# Designing a nanobody against Avd

Our target is Avd, a bacterial diversity-generating retroelement protein: MVELSRMEVRADDVIQYGYIAVKQFPKSEKFVLATRITDTMWELAALISSAIDAQYNSDKIKLMKEADRELRKLRIMVRNSMKLGFLPFKKYEHWSKLNDELGRMIGAWMRQISNRKG

Our starting nanobody, numbered sequentially like the target: QVQLAESGGGLVQAGGSLRLSCAASGRTASGGVMGWFRQAPGKERDFVAGIFISSGRTYYADSVKGRFTITRDNYKNTLYLQMDSLKPEDTAVYYCKGLAFVPPPPGFEFVWGQGTLVTVSS

In silico complex, binder last:
């Protein structure tokens, strides 16, 4: 419960920084890659929120596995934004740290739930 | 602000079918996940099904997989839940859940509908 609400705060941090980061993308990418990135960040937040709301641990784990999948997609898009020259290395680095922190929280929570079901 | 309204609930015999609708009014997120939850009498609200708005990919609680189908009509901004092979255990108030943007950007909140009652008799 407390850890899940902190996960929501971390997801918000990812989204807030992501909006800063995509503002400087070329105009052509604002309708393609930037939209993909923002959709993925919102999907991540929605899945975390739904996992909090689910009753059964098996459903919570399923939803968090989906959130982890969305986060892996986000990491790929963020890295390639930097490699394609849309995102300076310093912003890529900071955004990646936020994503990694969220990923560690998702993983830790799934391990906690899996251990308790036993 | 965003409001969600469910409809399509009712009384149905076991083995029957119902289709629930969730109409969104106001501005919703272009991305994210929408979903259905249900609350049986005396129990907490529980996950039923979800759909990714952008890709249309779906996922289901184990208790309903193979019997329920979640879909969305992007033109009507309406979420559906087709419920087949209904069982008395499916009796519950069904809620839709969505994501709404709130000012200032990037701001959001999760919104719930008011619910629609589904009663499955044996």
């Amino acid at each position: 419960m407390v850890e899940l609400s902190r996960m929501e705060v971390r997801a918000d941090d990812v989204i807030q920084y992501g909006y800063i980061a995509v503002k400087q993308f070329p105009k052509s990418e604002k309708f393609v890659l930037a939209t993909r990135i923002t959709d993925t960040m919102w999907e991540l937040a929605a899945l975390i929120s739904s996992a909090i709301d689910a009753q059964y641990n098996s459903d919570k784990i399923k939803l968090m596995k989906e959130a982890d999948r969305e986060l892996r997609k986000l990491r790929i898009m963020v890295r390639n934004s930097m490699k394609l020259g849309f995102l300076p290395f310093k912003k890529y680095e900071h955004w990646s740290k936020l994503n990694d922190e969220l990923g560690r929280m998702i993983g830790a929570w799934m391990r906690q739930i899996s251990n308790r079901k036993g | 602000q965003v409001q969600l309204a469910e409809s399509g609930g009712g009384l149905v015999q076991a083995g029957g079918s119902l289709r629930l609708s969730c109409a969104a009014s106001g501005r919703t997120a272009s991305g994210g996940v929408m979903g259905w939850f249900r609350q049986a009498p005396g129990k907490e609200r529980d996950f039923v099904a979800g759909i990714f708005i952008s890709s249309g990919r779906t996922y289901y609680a184990d208790s309903v997989k193979g019997r329920f189908t979640i879909t969305r009509d992007n033109y009507k901004n309406t979420l559906y839940l087709q419920m087949d092979s209904l069982k008395p255990e499916d009796t519950a108030v069904y809620y839709c859940k969505g994501l709404a943007f709130v000012p200032p950007p990037p701001g959001f909140e999760f919104v719930w509908g008011q619910g629609t009652l589904v009663t499955v008799s044996s």

Every structure and binding change I describe is a computer prediction, with nothing measured at the bench.

## 1. F52G/F101V

Here's my read on F52G/F101V: probably a gain in affinity. In CDR2, F52 lay against the target's E43, L47 and E70, while glycine only grazes E43. In CDR3, valine gives up contact with the target's W42. But the binder's S54 and S55 now reach the target's D39 and E43, so removing bulk may let CDR2 settle closer. This pair becomes our template.

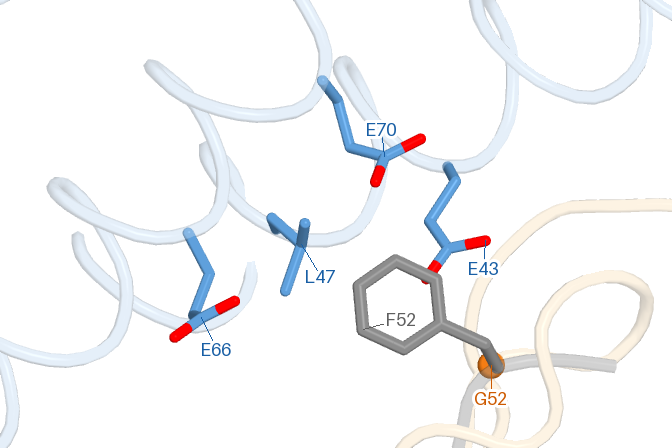
F52G beside the target's E43, L47, E66 and E70, with the old side chain gray, the new one orange and target residues blue. Dashes in these pictures mark polar contacts in a single prediction; the text follows the consensus of the predictions, so the two can differ.

## 2. S55K/K97H

The S55K/K97H variant looks like a far worse binder than the template, with no reliable pose predicted. S55 had hydrogen-bonded to the target's E43. K97, in CDR3, had a hydrogen bond to the target's S49 and a salt bridge to D53. I suspect histidine, shorter and mostly neutral, can't do that job, though either replacement could be responsible.

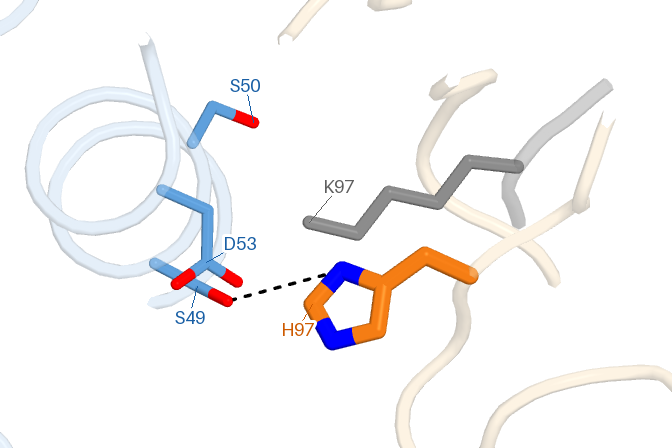
K97H with the target's S49, S50 and D53.

## 3. S30R/S55Y

S30R/S55Y leaves the nanobody an equally good binder, by prediction. In CDR1, arginine turns a hydrogen bond with the target's D39 into a salt bridge. Tyrosine changes hydrogen-bond partners, from the target's E43 to R36. Meanwhile the binder's V33 loses its packing, so gains and losses may cancel. We keep the template.

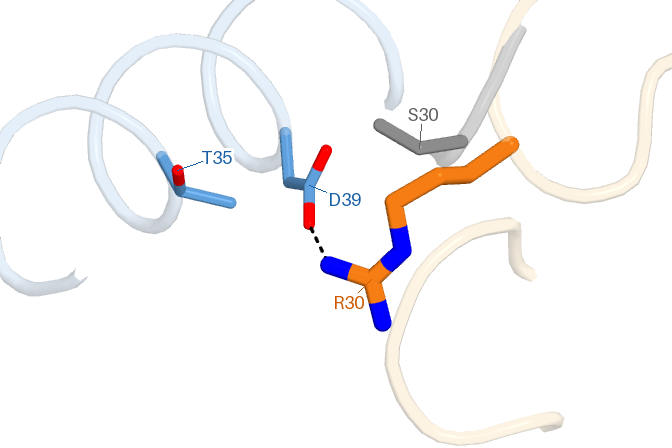
S30R with the target's T35 and D39.

## 4. A29P

With A29P in place, the binder is predicted to outbind the template. Alanine had no consistent contact, and proline only brushes the target's W42, while the binder's P106 picks up the target's I15. Proline restricts the backbone, so my guess is that it steadies CDR1 in a useful shape. We carry it forward.

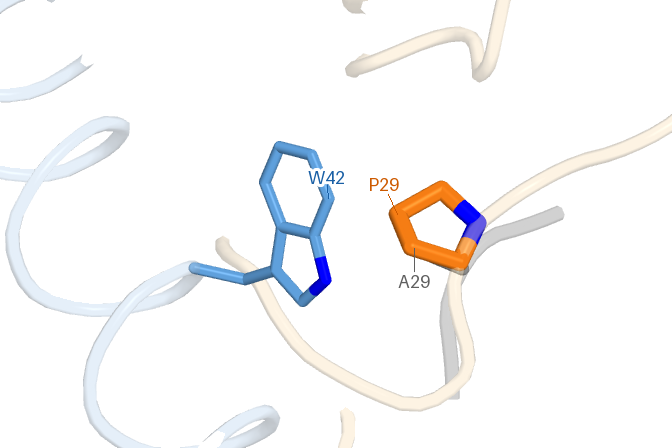
A29P beside the target's W42.

## 5. G32R/L99Y/F108S

Here's my read on G32R/L99Y/F108S: probably a loss in affinity. G32 sat close to the target's D39, W42, E43 and A46, yet arginine finds no lasting partner. Tyrosine at 99 meets W42, as leucine did. At 108, serine keeps W42 but loses the target's D12 and I15. Stripping that ring from CDR3 plausibly costs useful packing.

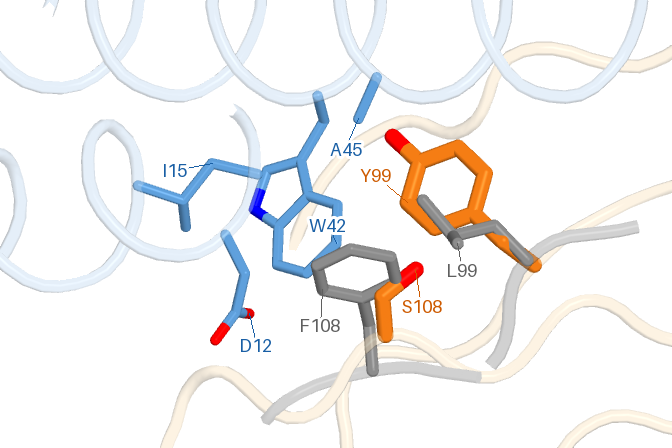
F108S and L99Y with the target's D12, I15, W42 and A45.

## 6. P105R/G107S

The P105R/G107S variant looks like neither a better nor a worse binder than the template in the model. Arginine skims the target's Q16, where proline had no regular partner. Serine adds a glancing contact with the target's D12 to glycine's with Q16 and W42. These CDR3 contacts seem too light to matter, and the template stays.

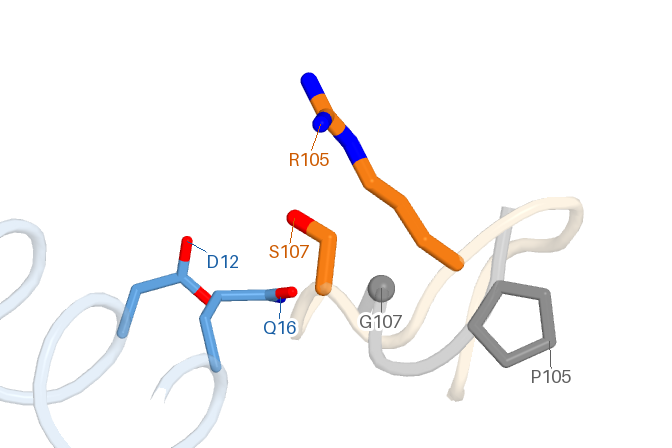
G107S and P105R near the target's D12 and Q16.

## 7. G31L/G52R

G31L/G52R leaves us with a far weaker predicted binder, and no trustworthy pose. G31's backbone had hydrogen-bonded to the target's D39, and G52 lay just beside E43. Large side chains could crowd the interface or distort these loops, but I can't separate the two effects.

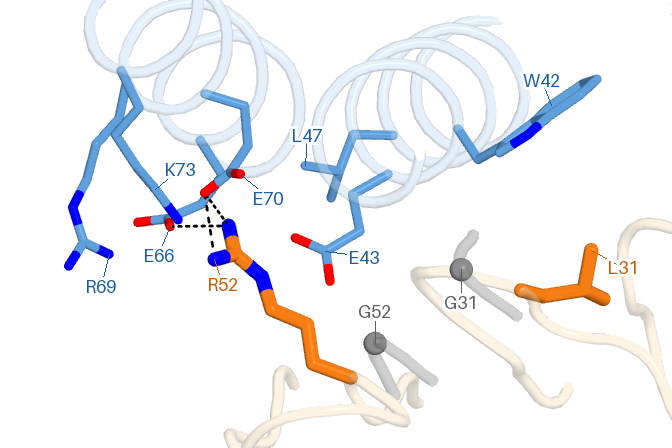
G52R and G31L with target residues including W42, E43, E66 and E70.

## 8. P29F/P106S

With P29F/P106S in place, the binder is expected to underperform the template. Phenylalanine loses proline's light touch on the target's W42. Serine keeps a backbone hydrogen bond to the target's Q16, but gives up packing against I15, Q16 and Y19. Both loops also lose a proline, so added flexibility may contribute.

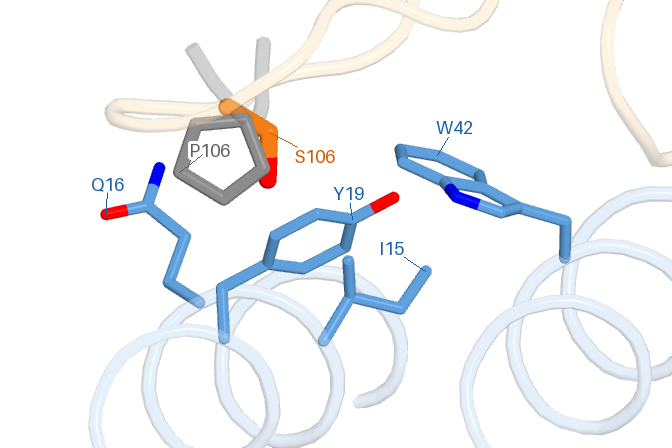
P106S with the target's I15, Q16, Y19 and W42.

## 9. P104G

Here's my read on P104G: probably no real difference in affinity. Neither residue holds on to the target. Nearby, the binder's P106 shifts from the target's I15 and Q16 to L4 and D12, and G107's backbone bonds to D12. CDR3 seems to find a comparable arrangement, so we keep the template.

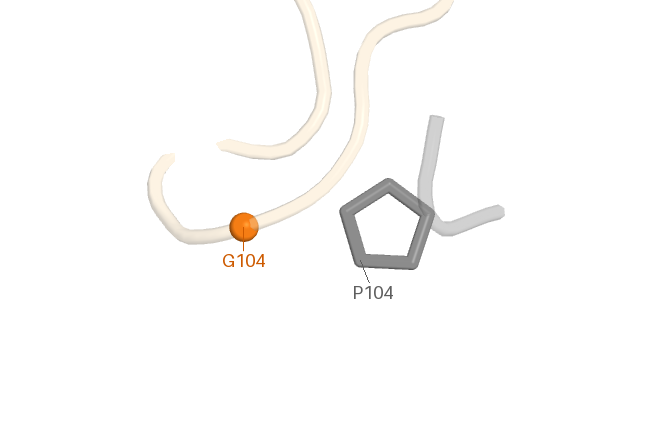
P104G, with the old binder laid onto the new pose and no target residue near enough to draw.

## 10. G52R/R57K

The G52R/R57K variant looks like a worse binder than the template in the prediction. Yet R52 forms salt bridges to the target's E66 and E70, and K57 preserves the one to E66. What might offset them? R52 approaches the target's positive K73, and the binder's S54 trades the target's D39 for E43, while S55 loses its hydrogen bond.

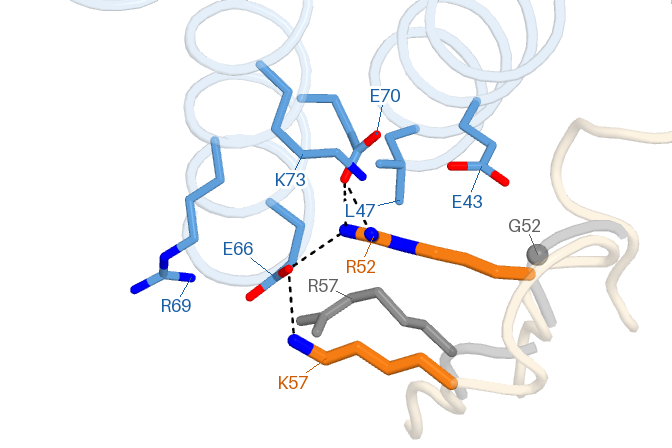
G52R and R57K with target residues including E43, E66, E70 and K73.

## 11. G52K/S54I

G52K/S54I leaves the nanobody a weaker binder, as modelled. Lysine also bridges to the target's E66 and E70, this time near the positive R69. Isoleucine touches the target's D39 but cannot supply serine's hydrogen bond, and the binder's S55 and Y59 lose theirs to E43. I infer that a long side chain at 52 unsettles CDR2's polar contacts, though it never comes alone.

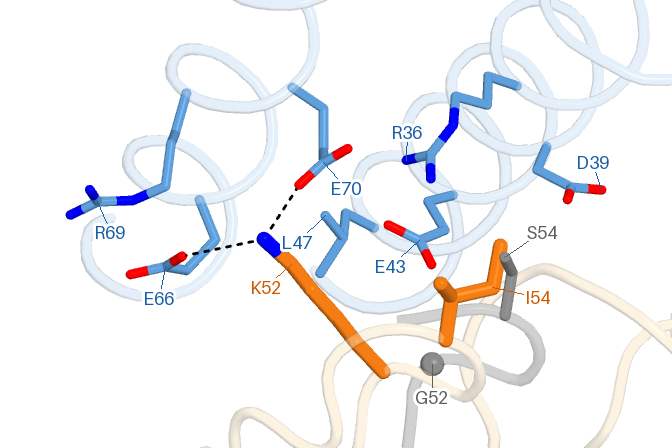
G52K and S54I with target residues including D39, E43, E66, R69 and E70.

## 12. R57Y/P106D/F108P

With R57Y/P106D/F108P in place, the binder is predicted to fall far short of the template. Tyrosine forfeits the salt bridge to the target's E66. Aspartate loses the target's I15, Q16 and Y19, and proline at 108 retains only W42. CDR2 and CDR3 both give up contacts, which may explain the size of the drop.

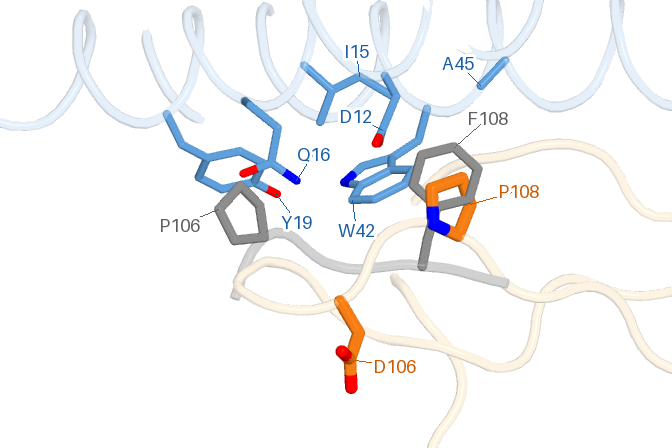
F108P and P106D with target residues including I15, Q16, Y19 and W42.

## 13. M34E/F108Y

Here's my read on M34E/F108Y: probably a gain in affinity. Position 34, in CDR1, has no stable target contact before or after. Tyrosine keeps the ring against the target's I15 and W42, reaches A45, and hydrogen-bonds to D12. Its hydroxyl suits a greasy patch with an acidic edge, although I can't exclude an indirect effect from the binder's E34. Both replacements join the template.

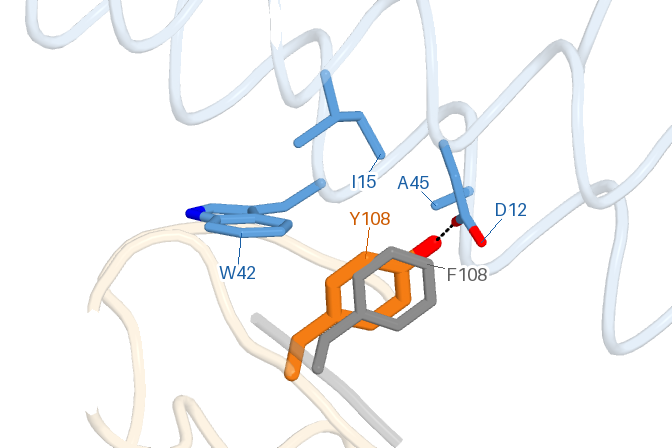
F108Y with the target's D12, I15, W42 and A45.

## 14. V33I/L99N

The V33I/L99N variant looks like a much worse binder than the template in the model. Isoleucine retains valine's contacts with the target's E43, A46 and L47. Polar asparagine, however, loses leucine's hold on W42, and the binder's G31 loses its bond to the target's D39. I suspect the uncovered tryptophan, though the pair doesn't prove it.

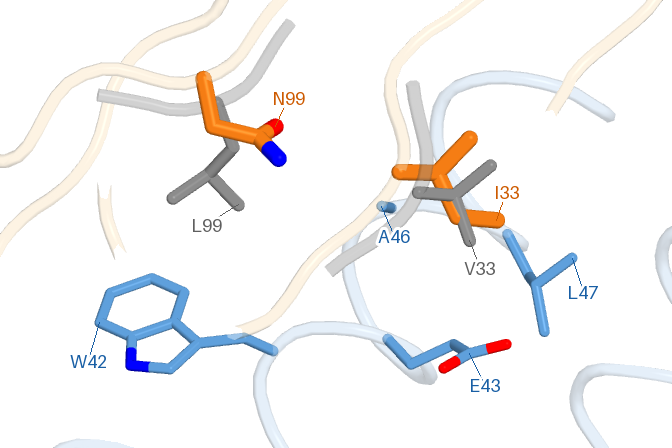
V33I and L99N with the target's W42, E43, A46 and L47.

## 15. V33F/Y59F/V101L

V33F/Y59F/V101L leaves us with a stronger predicted binder. F33 keeps the target's A46 and L47, trading E43 for S50 and L63. F59, lacking a hydroxyl, loses the bond to the target's E43, and packs against K62, L63 and E66. Leucine at 101 meets the target's W42, as valine does in this template. Fuller hydrophobic coverage is a plausible explanation, and all three go forward.

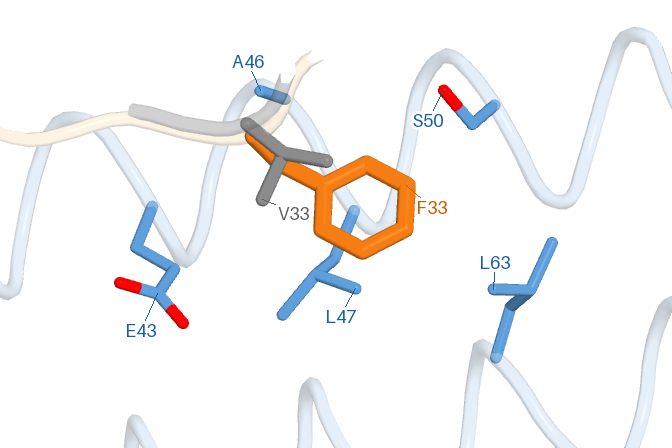
V33F with the target's E43, A46, L47, S50 and L63.

## 16. L99M/L101V

With L99M/L101V in place, the binder is expected to match the template. Methionine, also hydrophobic, takes over leucine's contact with the target's W42, while valine at 101 slips away from it. That suggests leucine at 101 isn't essential while 99 covers the tryptophan. The template stands.

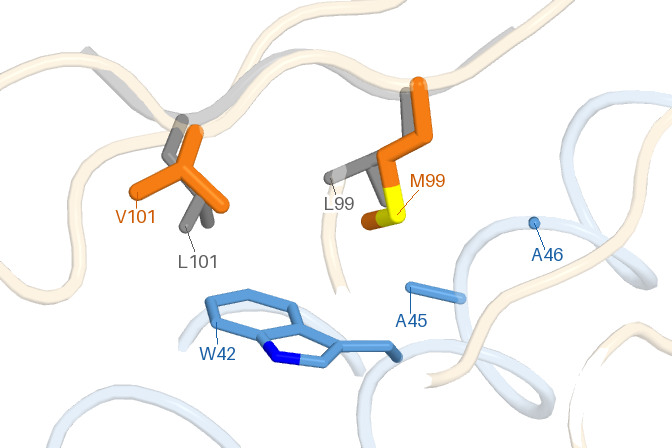
L99M and L101V with the target's W42, A45 and A46.

## 17. F33Y/L101D

Here's my read on F33Y/L101D: probably a large loss in affinity. Tyrosine keeps the target's A46 and L47 but exchanges S50 and L63 for E43. Aspartate loses the target's W42. Valine lost that contact without apparent harm, so I suspect the new negative charge near the target's acidic residues, the hydroxyl at 33, or both.

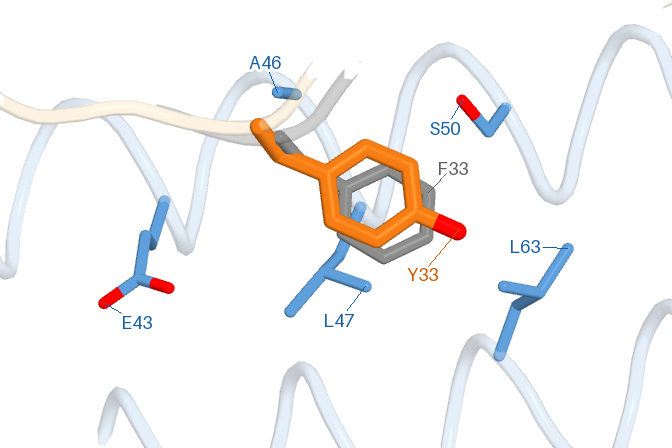
F33Y with the target's E43, A46, L47, S50 and L63.

## The final design

Our best design is candidate 15, predicted to bind far better than the start. It carries A29P, V33F, M34E, F52G, Y59F, F101L and F108Y.

Here is its sequence: QVQLAESGGGLVQAGGSLRLSCAASGRTPSGGFEGWFRQAPGKERDFVAGIGISSGRTFYADSVKGRFTITRDNYKNTLYLQMDSLKPEDTAVYYCKGLALVPPPPGYEFVWGQGTLVTVSS

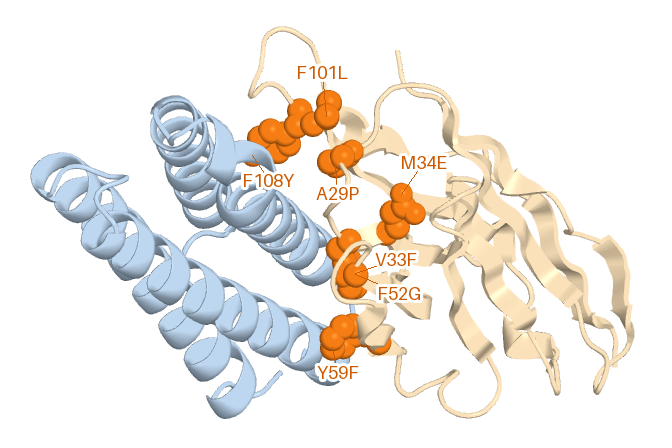
The final complex, with the target pale blue, the binder pale orange and side chains that differ from the start as orange spheres.

## What Avd wants from a binder

The predictions favor hydrophobic cover along the target's helices. That means leucine or methionine at binder position 99 against W42, and phenylalanines at 33 and 59 around L63. They also favor tyrosine at 108, between the target's I15, W42 and D12, and prolines at 29 and 106. Only the proline at 29 was tested alone.

Around that core, the favored designs keep the binder's K97 paired with the target's D53, and R57 with E66. Glycines remain at 31, 32 and 52, leaving room for the CDR1 and CDR2 loops to hydrogen-bond to the target's D39 and E43. The framework contributes too, with the binder's F37, F47 and W112 covering the target's stretch from S50 to L63.

Finally, the predictions lean against bulk at those glycines, asparagine at 99, aspartate at 101, and losing the ring at 108. Even new salt bridges from position 52 come with weaker predicted binding, so judge each new contact alongside what its neighbors give up.